Q: The target is TolA, an inner membrane protein of the Franconibacter cell envelope: MLAENYFKCGEVQMKYVIFGIIAFLTGCADKTDVGINNDIQAYTTGIRNAIIKVFEDLDSYHGRRCMLRLALNSDGSLNDVRSEGGDPALCEAAIAAVKEADLPEPPNERVYYLFQNVPLDFKP

The starting design is an 85-residue minibinder: DNVFAEFGAGDGGGMSPERQRTMQAALLLLLLFDALDEAGEKFSAGEIEAARRRLDAEFRRFQEDPEANADALIRLIEREMRKLQ

Predicted starting complex, target first:
């Protein structure tokens, strides 16, 4: 009955939401997937650029790795950052850069939910 | 979540299948939360809240190790979607 129309992703009503999700799994959700994916990618890029902007001598750590764990407040400000392993010198420098960075505000509550406690993998 | 592979990556061609799976899990989770926000006329507040709590618990595990837990989160999302049908 509604199969033909709800797969176009522009028509969302309460009783058709489930079919929209199914269409997402089968490929119709490419518009929805692109929009949400763009929001996630843009916020990720914003975080990366903010950190790189203040990260002195990042290139000197080429080939090293550091895993950090960030906790963010809903306005995007840093709540906590800690190392979860890797090169000690890179991790110390990366933590300092994260603390100094002017981190962007998440675009909406959904993206914030994904990023409120996030691992960050530094591999310069 | 795949942000971590791209951050500081020196040789980052395409996204690995594991990282594609973590992105898929995150996208599906957000879509399901939107569906649950709109389910209030058909389902009780208690049913919706119970679903949100199950999803949040699995998402917390996913956050700790996204690649290891992406499939479990996706399976839970699929089960919750079926209940909404």
């Amino acid at each position: 009955m509604l199969a033909e129309n709800y797969f176009k992703c522009g028509e969302v009503q309460m009783k058709y939401v489930i079919f929209g999700i199914i269409a997402f799994l089968t490929g119709c959700a490419d518009k929805t997937d692109v929009g949400i994916n763009n929001d996630i990618q843009a916020y990720t890029t914003g975080i990366r650029n903010a950190i790189i902007k203040v990260f002195e001598d990042l290139d000197s750590y080429h080939g090293r790795r550091c895993m950090l764990r960030l906790a963010l407040n809903s306005d995007g400000s840093l709540n906590d950052v800690r190392s979860e392993g890797g090169d000690p010198a890179l991790c110390e420098a990366a933590i300092a850069a994260v603390k100094e960075a002017d981190l962007p505000e998440p675009p909406n509550e959904r993206v914030y939910y994904l990023f409120q406690n996030v691992p960050l993998d530094f591999k310069p | 979540d795949n942000v971590f592979a791209e951050f500081g990556a020196g040789d980052g061609g395409g996204m690995s299948p594991e990282r594609q799976r973590t992105m898929q899990a995150a996208l599906l989770l957000l879509l399901l939360f939107d569906a649950l926000d709109e389910a209030g006329e058909k389902f009780s507040a208690g049913e919706i809240e119970a679903a949100r709590r199950r999803l949040d618990a699995e998402f917390r595990r996913f956050q700790e190790d996204p690649e290891a837990n992406a499939d479990a989160l996706i399976r839970l999302i699929e089960r919750e979607m079926r209940k909404l049908q």

Where does it sit?

A: Its first two helices lie against target helices bearing I36, N37, I40, R110, Y113 and L114, while its N-terminal stretch reaches the target strand around V118 and L120. All structures and binding effects here are computed, and would need confirming by experiment.

Q: Binder G8, in a loop, only grazes target R48, K123 and P124. Does G8N do anything to binding?

A: Yes, it is predicted to weaken it. The mutant cannot be placed reliably on the target. The loop may need the backbone freedom of glycine.

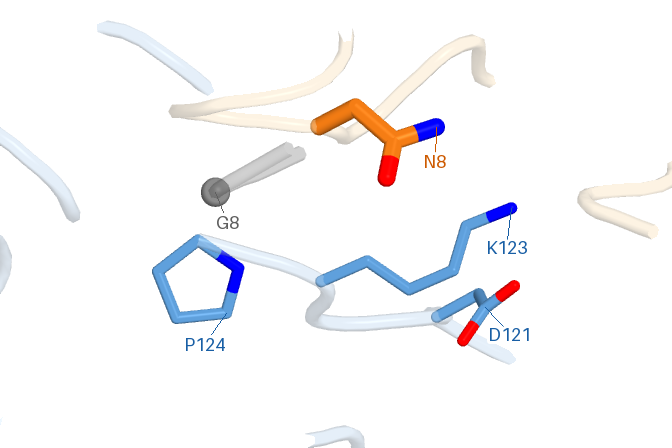
G8N near target D121, K123 and P124, with the old side chain gray, the new one orange and target residues blue. Throughout, dashed lines are the polar contacts of just the one model drawn; the text counts only contacts that most of the models share.

Q: Binder E64, in helix 2, has a backbone hydrogen bond with target R69. Is E64H likely to reinforce the interaction?

A: No, it is expected to undermine it badly. No dependable pose emerges, and a backbone bond alone does not explain why the side chain matters so much.

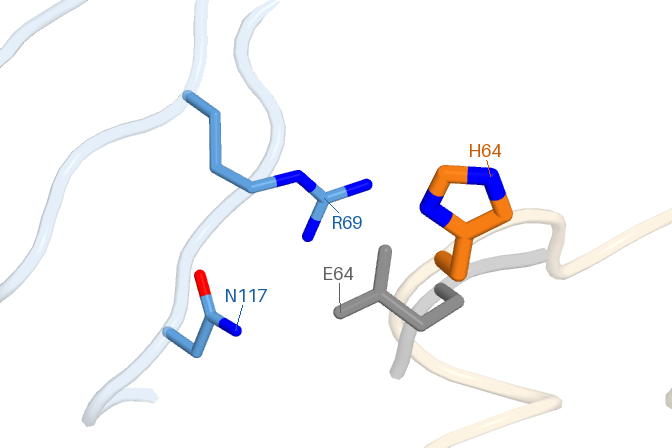
E64H beside target R69 and N117.

Q: Binder L32 in helix 1 has no regular target partner, and D56 in helix 2 hydrogen-bonds to target Y113. Is L32Y with D56S favourable?

A: No, it is predicted to be very unfavourable, leaving the binding mode uncertain. Serine may be too short to reach Y113, but the bulky tyrosine could also be responsible.

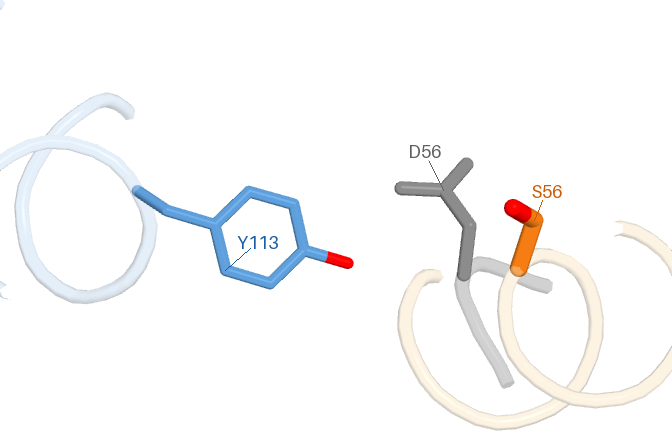
D56S laid onto the parent's pose, with target Y113.

Q: Binder A39, in helix 1, makes no lasting target contact. Does A39Y affect binding at all?

A: Yes, modelled binding weakens, and no clear pose is found. Perhaps there is no room for a large ring, though the contacts give no explanation.

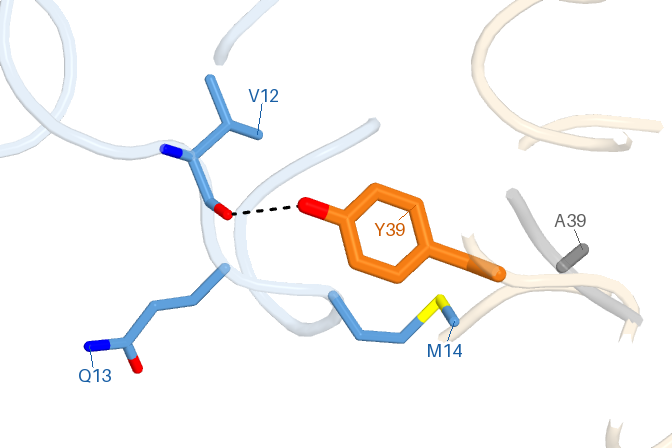
A39Y with target V12, Q13 and M14.

Q: Binder F4, in the N-terminal strand, rests on target V118 and L120. F33, in helix 1, lies against target R110 and Y113, with a backbone hydrogen bond to R110. Are F4E and F33Y likely to reinforce the interaction?

A: No, the pair is expected to undermine it severely, with no trustworthy placement. A charge on that hydrophobic patch is a plausible cause, although the mutations are not separated.

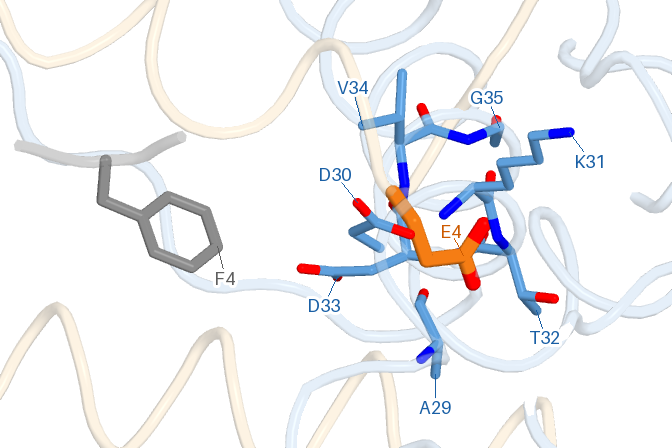
F4E laid onto the parent's pose, with target residues A29 through G35.

Q: Binder L27, in helix 1, touches target I36 and N37. Is L27V a favourable change?

A: Yes, it is predicted to be highly favourable, and this mutant becomes the parent. Valine keeps both contacts and adds target F24, while the binder shifts and its E6 meets target T44. The shorter side chain may let the helix seat better.

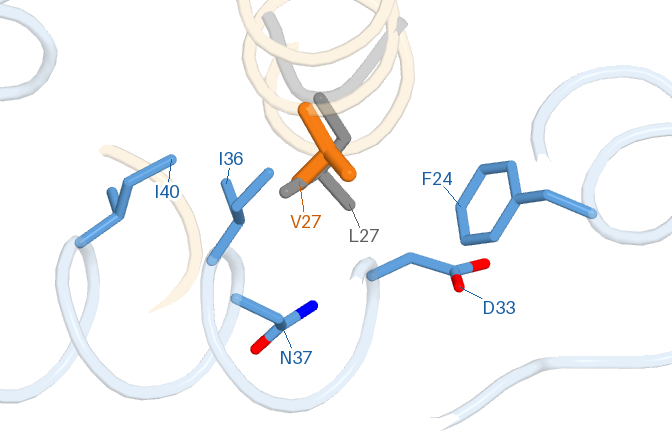
L27V among target F24, D33, I36, N37 and I40.

Q: Binder D37, in helix 1, forms a salt bridge with target R110. Does D37E do anything to binding?

A: Yes, predicted binding weakens. The bridge disappears, the pose moves, and binder V27 loses target N37. The charge is unchanged, so aspartate's shorter reach probably matters.

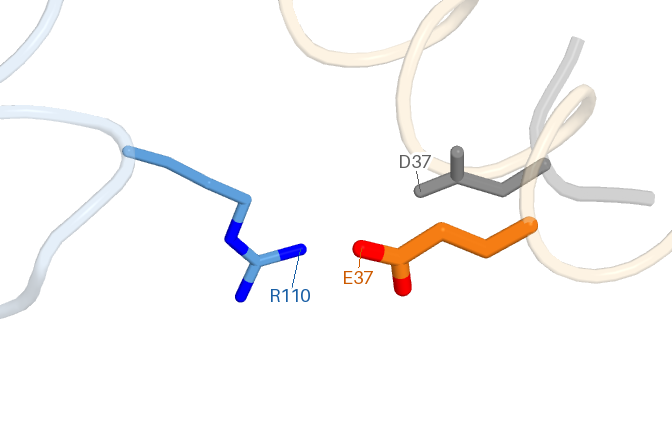
D37E with target R110.

Q: In this parent, binder loop residue F7 leans on target F115 and V118. Is F7L likely to reinforce the interaction?

A: No, it is expected to stay about as it is, so the parent is kept. The pose shifts and leucine finds no consistent partner, suggesting that the ring's contacts add little here.

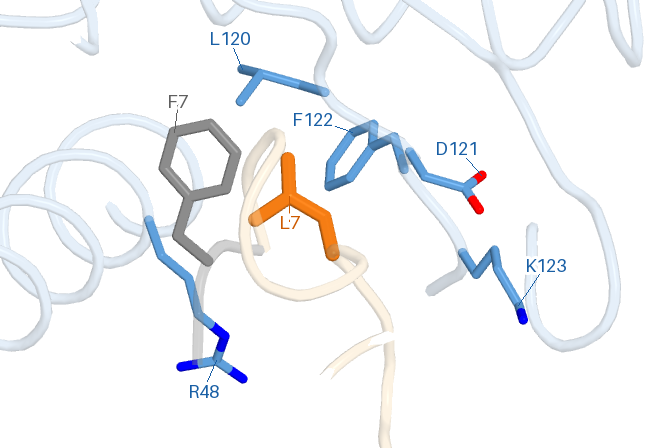
F7L, with the old binder laid onto the new pose, near target R48 and L120 through K123.

Q: Binder D1 has no settled contact, and loop residue E6 touches target T44. Is D1M with E6F favourable?

A: Yes, it is computed to be favourable, and both carry forward. In a shifted pose, M1 reaches target L58 and P124, F6 meets target P119, and binder F4 pairs backbone to backbone with target D121. Nonpolar side chains may suit this surface better than acids, though neither mutation can be credited alone.

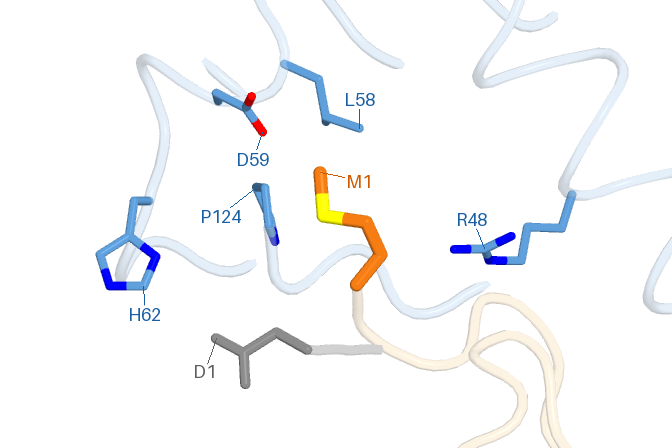
D1M with target R48, L58, D59, H62 and P124.

Q: Binder F33 now touches only target Y113. Does F33M change binding?

A: Not really, it is predicted to be neutral and is not kept. Methionine holds Y113 and adds packing and a backbone hydrogen bond with target R110, so a flexible hydrophobic chain seems able to replace the ring.

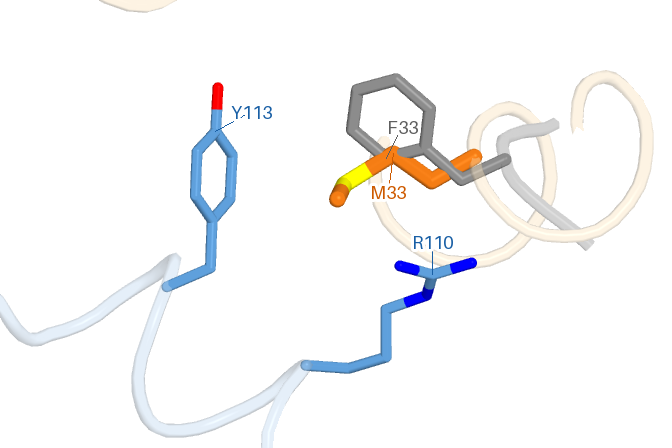
F33M beside target R110 and Y113.

Q: Binder L31, in helix 1, sits against target D33 and I36, and F33 against target Y113. Are L31A and F33L likely to reinforce the interaction?

A: No, modelled binding is about the same, and the parent stays. A31 barely reaches the target, while L33 engages target R110 and Y113 as methionine does. The binder's N-terminus trades some contacts, swapping a backbone bond with target D121 for one with K123. Gains and losses may cancel.

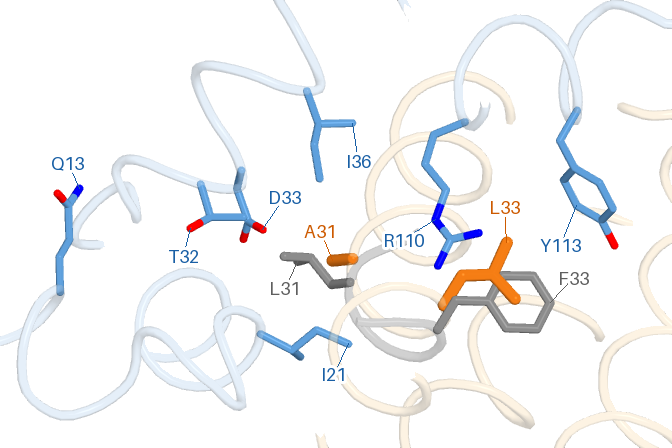
L31A and F33L with target I21, D33, I36, R110 and Y113.

Q: Binder V27 nestles against target F24, I36 and N37. Is V27K favourable?

A: No, it is predicted to be unfavourable. Lysine gives up those contacts for a salt bridge with target D33, and binder M23 loses target N37. The charge pair apparently cannot replace compact nonpolar packing.

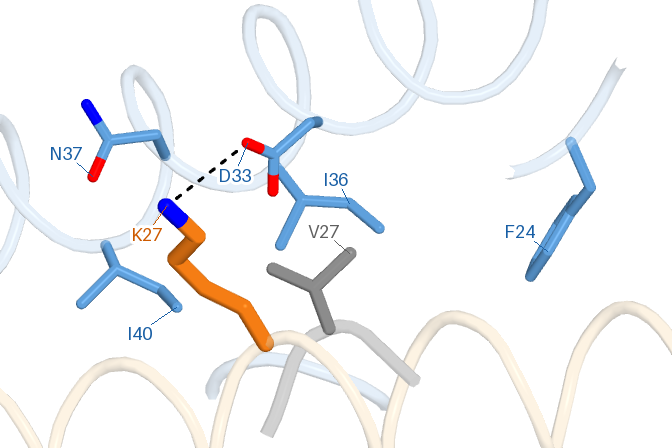
V27K among target F24, D33, I36, N37 and I40.

Q: Does D37W, at the binder's salt bridge with target R110, do anything to binding?

A: Yes, computed binding weakens greatly. Tryptophan makes no stable contact. As with glutamate the bridge is lost, and the extra bulk may add to the cost.

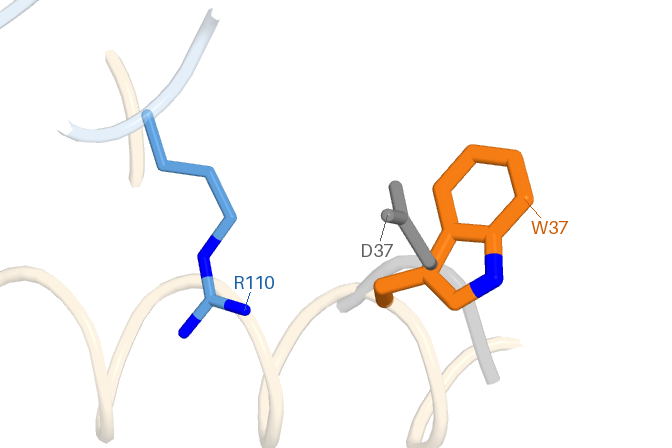
D37W with target R110.

Q: Binder A26, in helix 1, touches target L114. Binder E64 has its backbone bond with target R69 and lies near the like-charged target E84. Are A26V and E64Q likely to reinforce the interaction?

A: No, they are expected to undermine it. V26 keeps L114, but Q64 only brushes R69. Binder V27 loses target N37, although M81 gains target I18. Valine may crowd the helix, or the lost bond may be the cause.

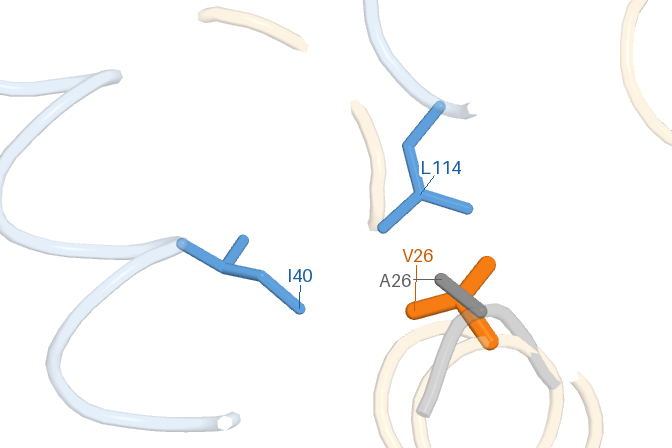
A26V beside target I40 and L114.

Q: Binder L31 contacts target D33 and I36, while L32 has no regular partner. Is L31R with L32A favourable?

A: Yes, it is predicted to be favourable, and this becomes the parent. R31 keeps both contacts, adds target V12 and forms a salt bridge with target D33. A32 remains unengaged, and binder F33 regains target R110. Arginine may help by combining packing with charge, but its share is not isolated.

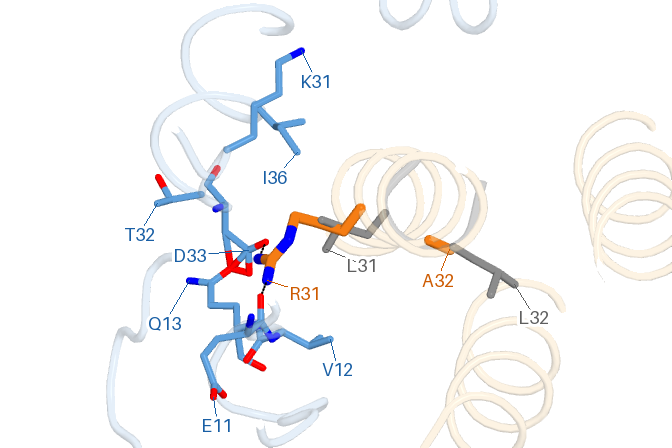
L31R and L32A near target V12, Q13, T32, D33 and I36.

Q: Binder R21, in helix 1, has no persistent contact, and F59, in helix 2, covers target Y113 and L114. Does R21E with F59L affect binding?

A: Yes, predicted binding drops sharply. L59 keeps only Y113, E21 finds no partner, and binder Q63 moves its hydrogen bonding from the backbone of target N117 to that of Y113 and L114. Leucine may be too small for the patch, though the charge reversal could also contribute.

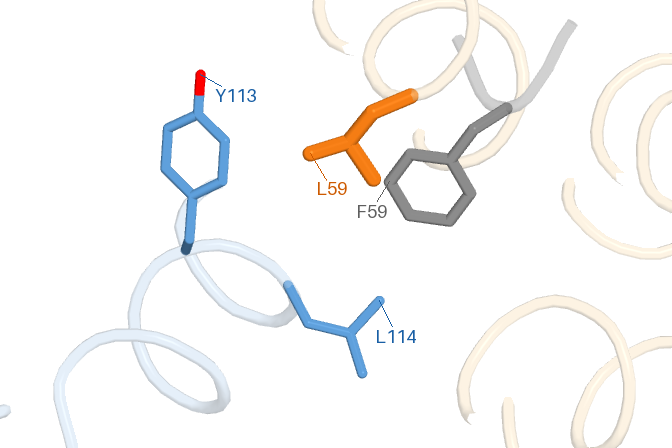
F59L beside target Y113 and L114.

Q: Binder L30, in helix 1, lies among target I36, R110 and L114, and D56 hydrogen-bonds to target Y113. Are L30E and D56V likely to reinforce the interaction?

A: No, they are expected to undermine it heavily, and the complex has no reliable arrangement. Burying an acid is probably costly, and valine's side chain cannot make the hydrogen bond. Either could account for it.

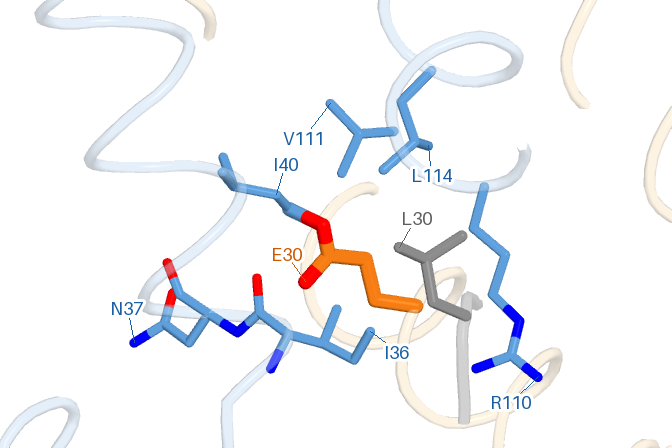
L30E among target I36, N37, I40, R110, V111 and L114.

Q: Binder A26 touches target L114, and R31 touches target V12 and I36 while bridging to D33. Is A26T with R31W favourable?

A: No, it is computed to be very unfavourable. T26 keeps L114, but W31 turns to target I21 and F24, the pose shifts, and binder F33 loses its packing against target R110. Added bulk at either position may displace the helix.

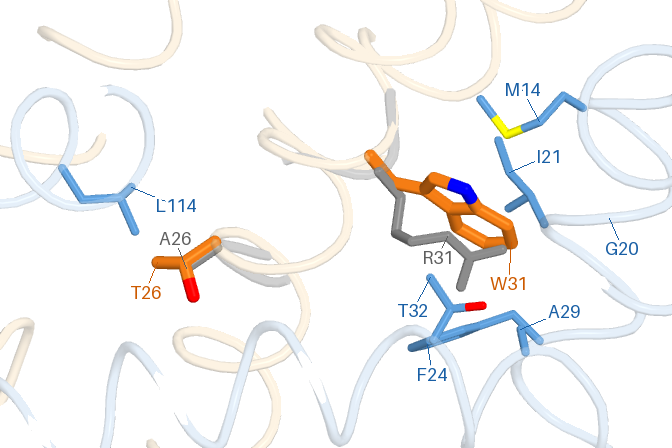
R31W and A26T with target I21, F24, T32 and L114.

Q: Binder F6 rests on target V118 and P119, and R31 has those same partners, target V12, D33 and I36. Does F6A with R31M do anything to binding?

A: Not really, the prediction is neutral, so the parent stands. A6 still touches P119 and adds a backbone hydrogen bond to it, while M31 meets target I21 and D33 without a salt bridge. Either the ring and bridge are dispensable, or the new contacts compensate.

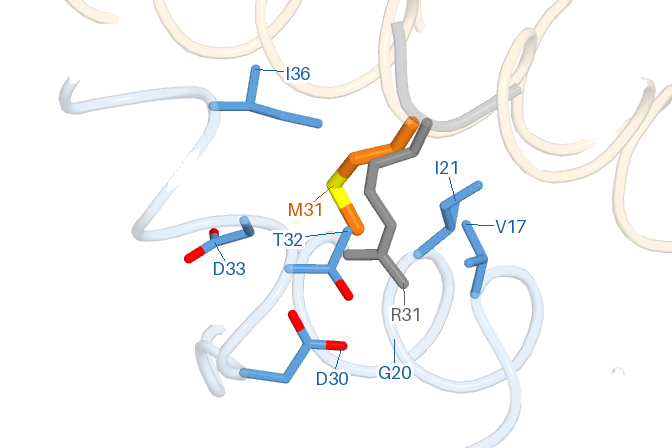
R31M near target I21, T32, D33 and I36.

Q: Which design ranks best overall?

A: The one carrying D1M, E6F, L27V, L31R and L32A. It has a confidently modelled interface and is predicted to bind far better than the start: MNVFAFFGAGDGGGMSPERQRTMQAAVLLLRAFDALDEAGEKFSAGEIEAARRRLDAEFRRFQEDPEANADALIRLIEREMRKLQ

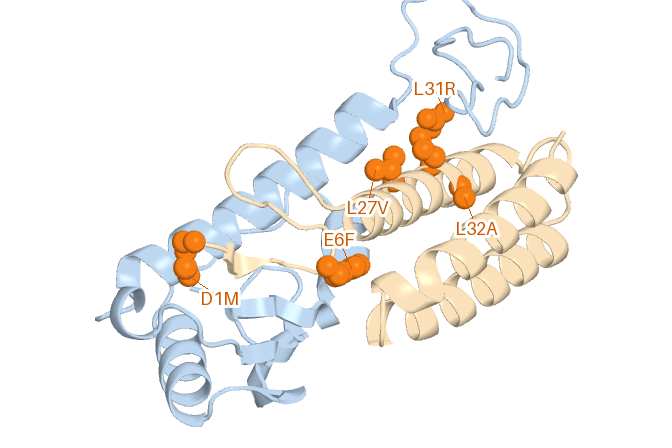
The whole final complex, with the target pale blue, the binder pale orange and side chains that differ from the start as orange spheres.

Q: What does this target want from a binder?

A: The predictions favour a compact nonpolar helix face against target I36, N37 and L114. Valine at binder position 27 is the clearest case, flanked by A26 and L30. Target R110 pairs with binder D34 and D37, and position 37 prefers aspartate even to glutamate. Target Y113 is met by binder D56, F59 and a hydrophobic residue at 33, where phenylalanine, methionine and apparently leucine all serve.

On the evidence of paired mutations, the predictions also favour an N-terminus with nonpolar residues at 1 and 6, running along the target strand from P119 to K123, and arginine or methionine at binder position 31 alongside A32.

They disfavour lysine at binder position 27, tryptophan at 37, asparagine at 8, tyrosine at 39 and histidine at 64. Less certainly, since these come in pairs, they argue against acids at 4 or 30, branched residues at 26, tryptophan at 31, and replacing D56 or F59.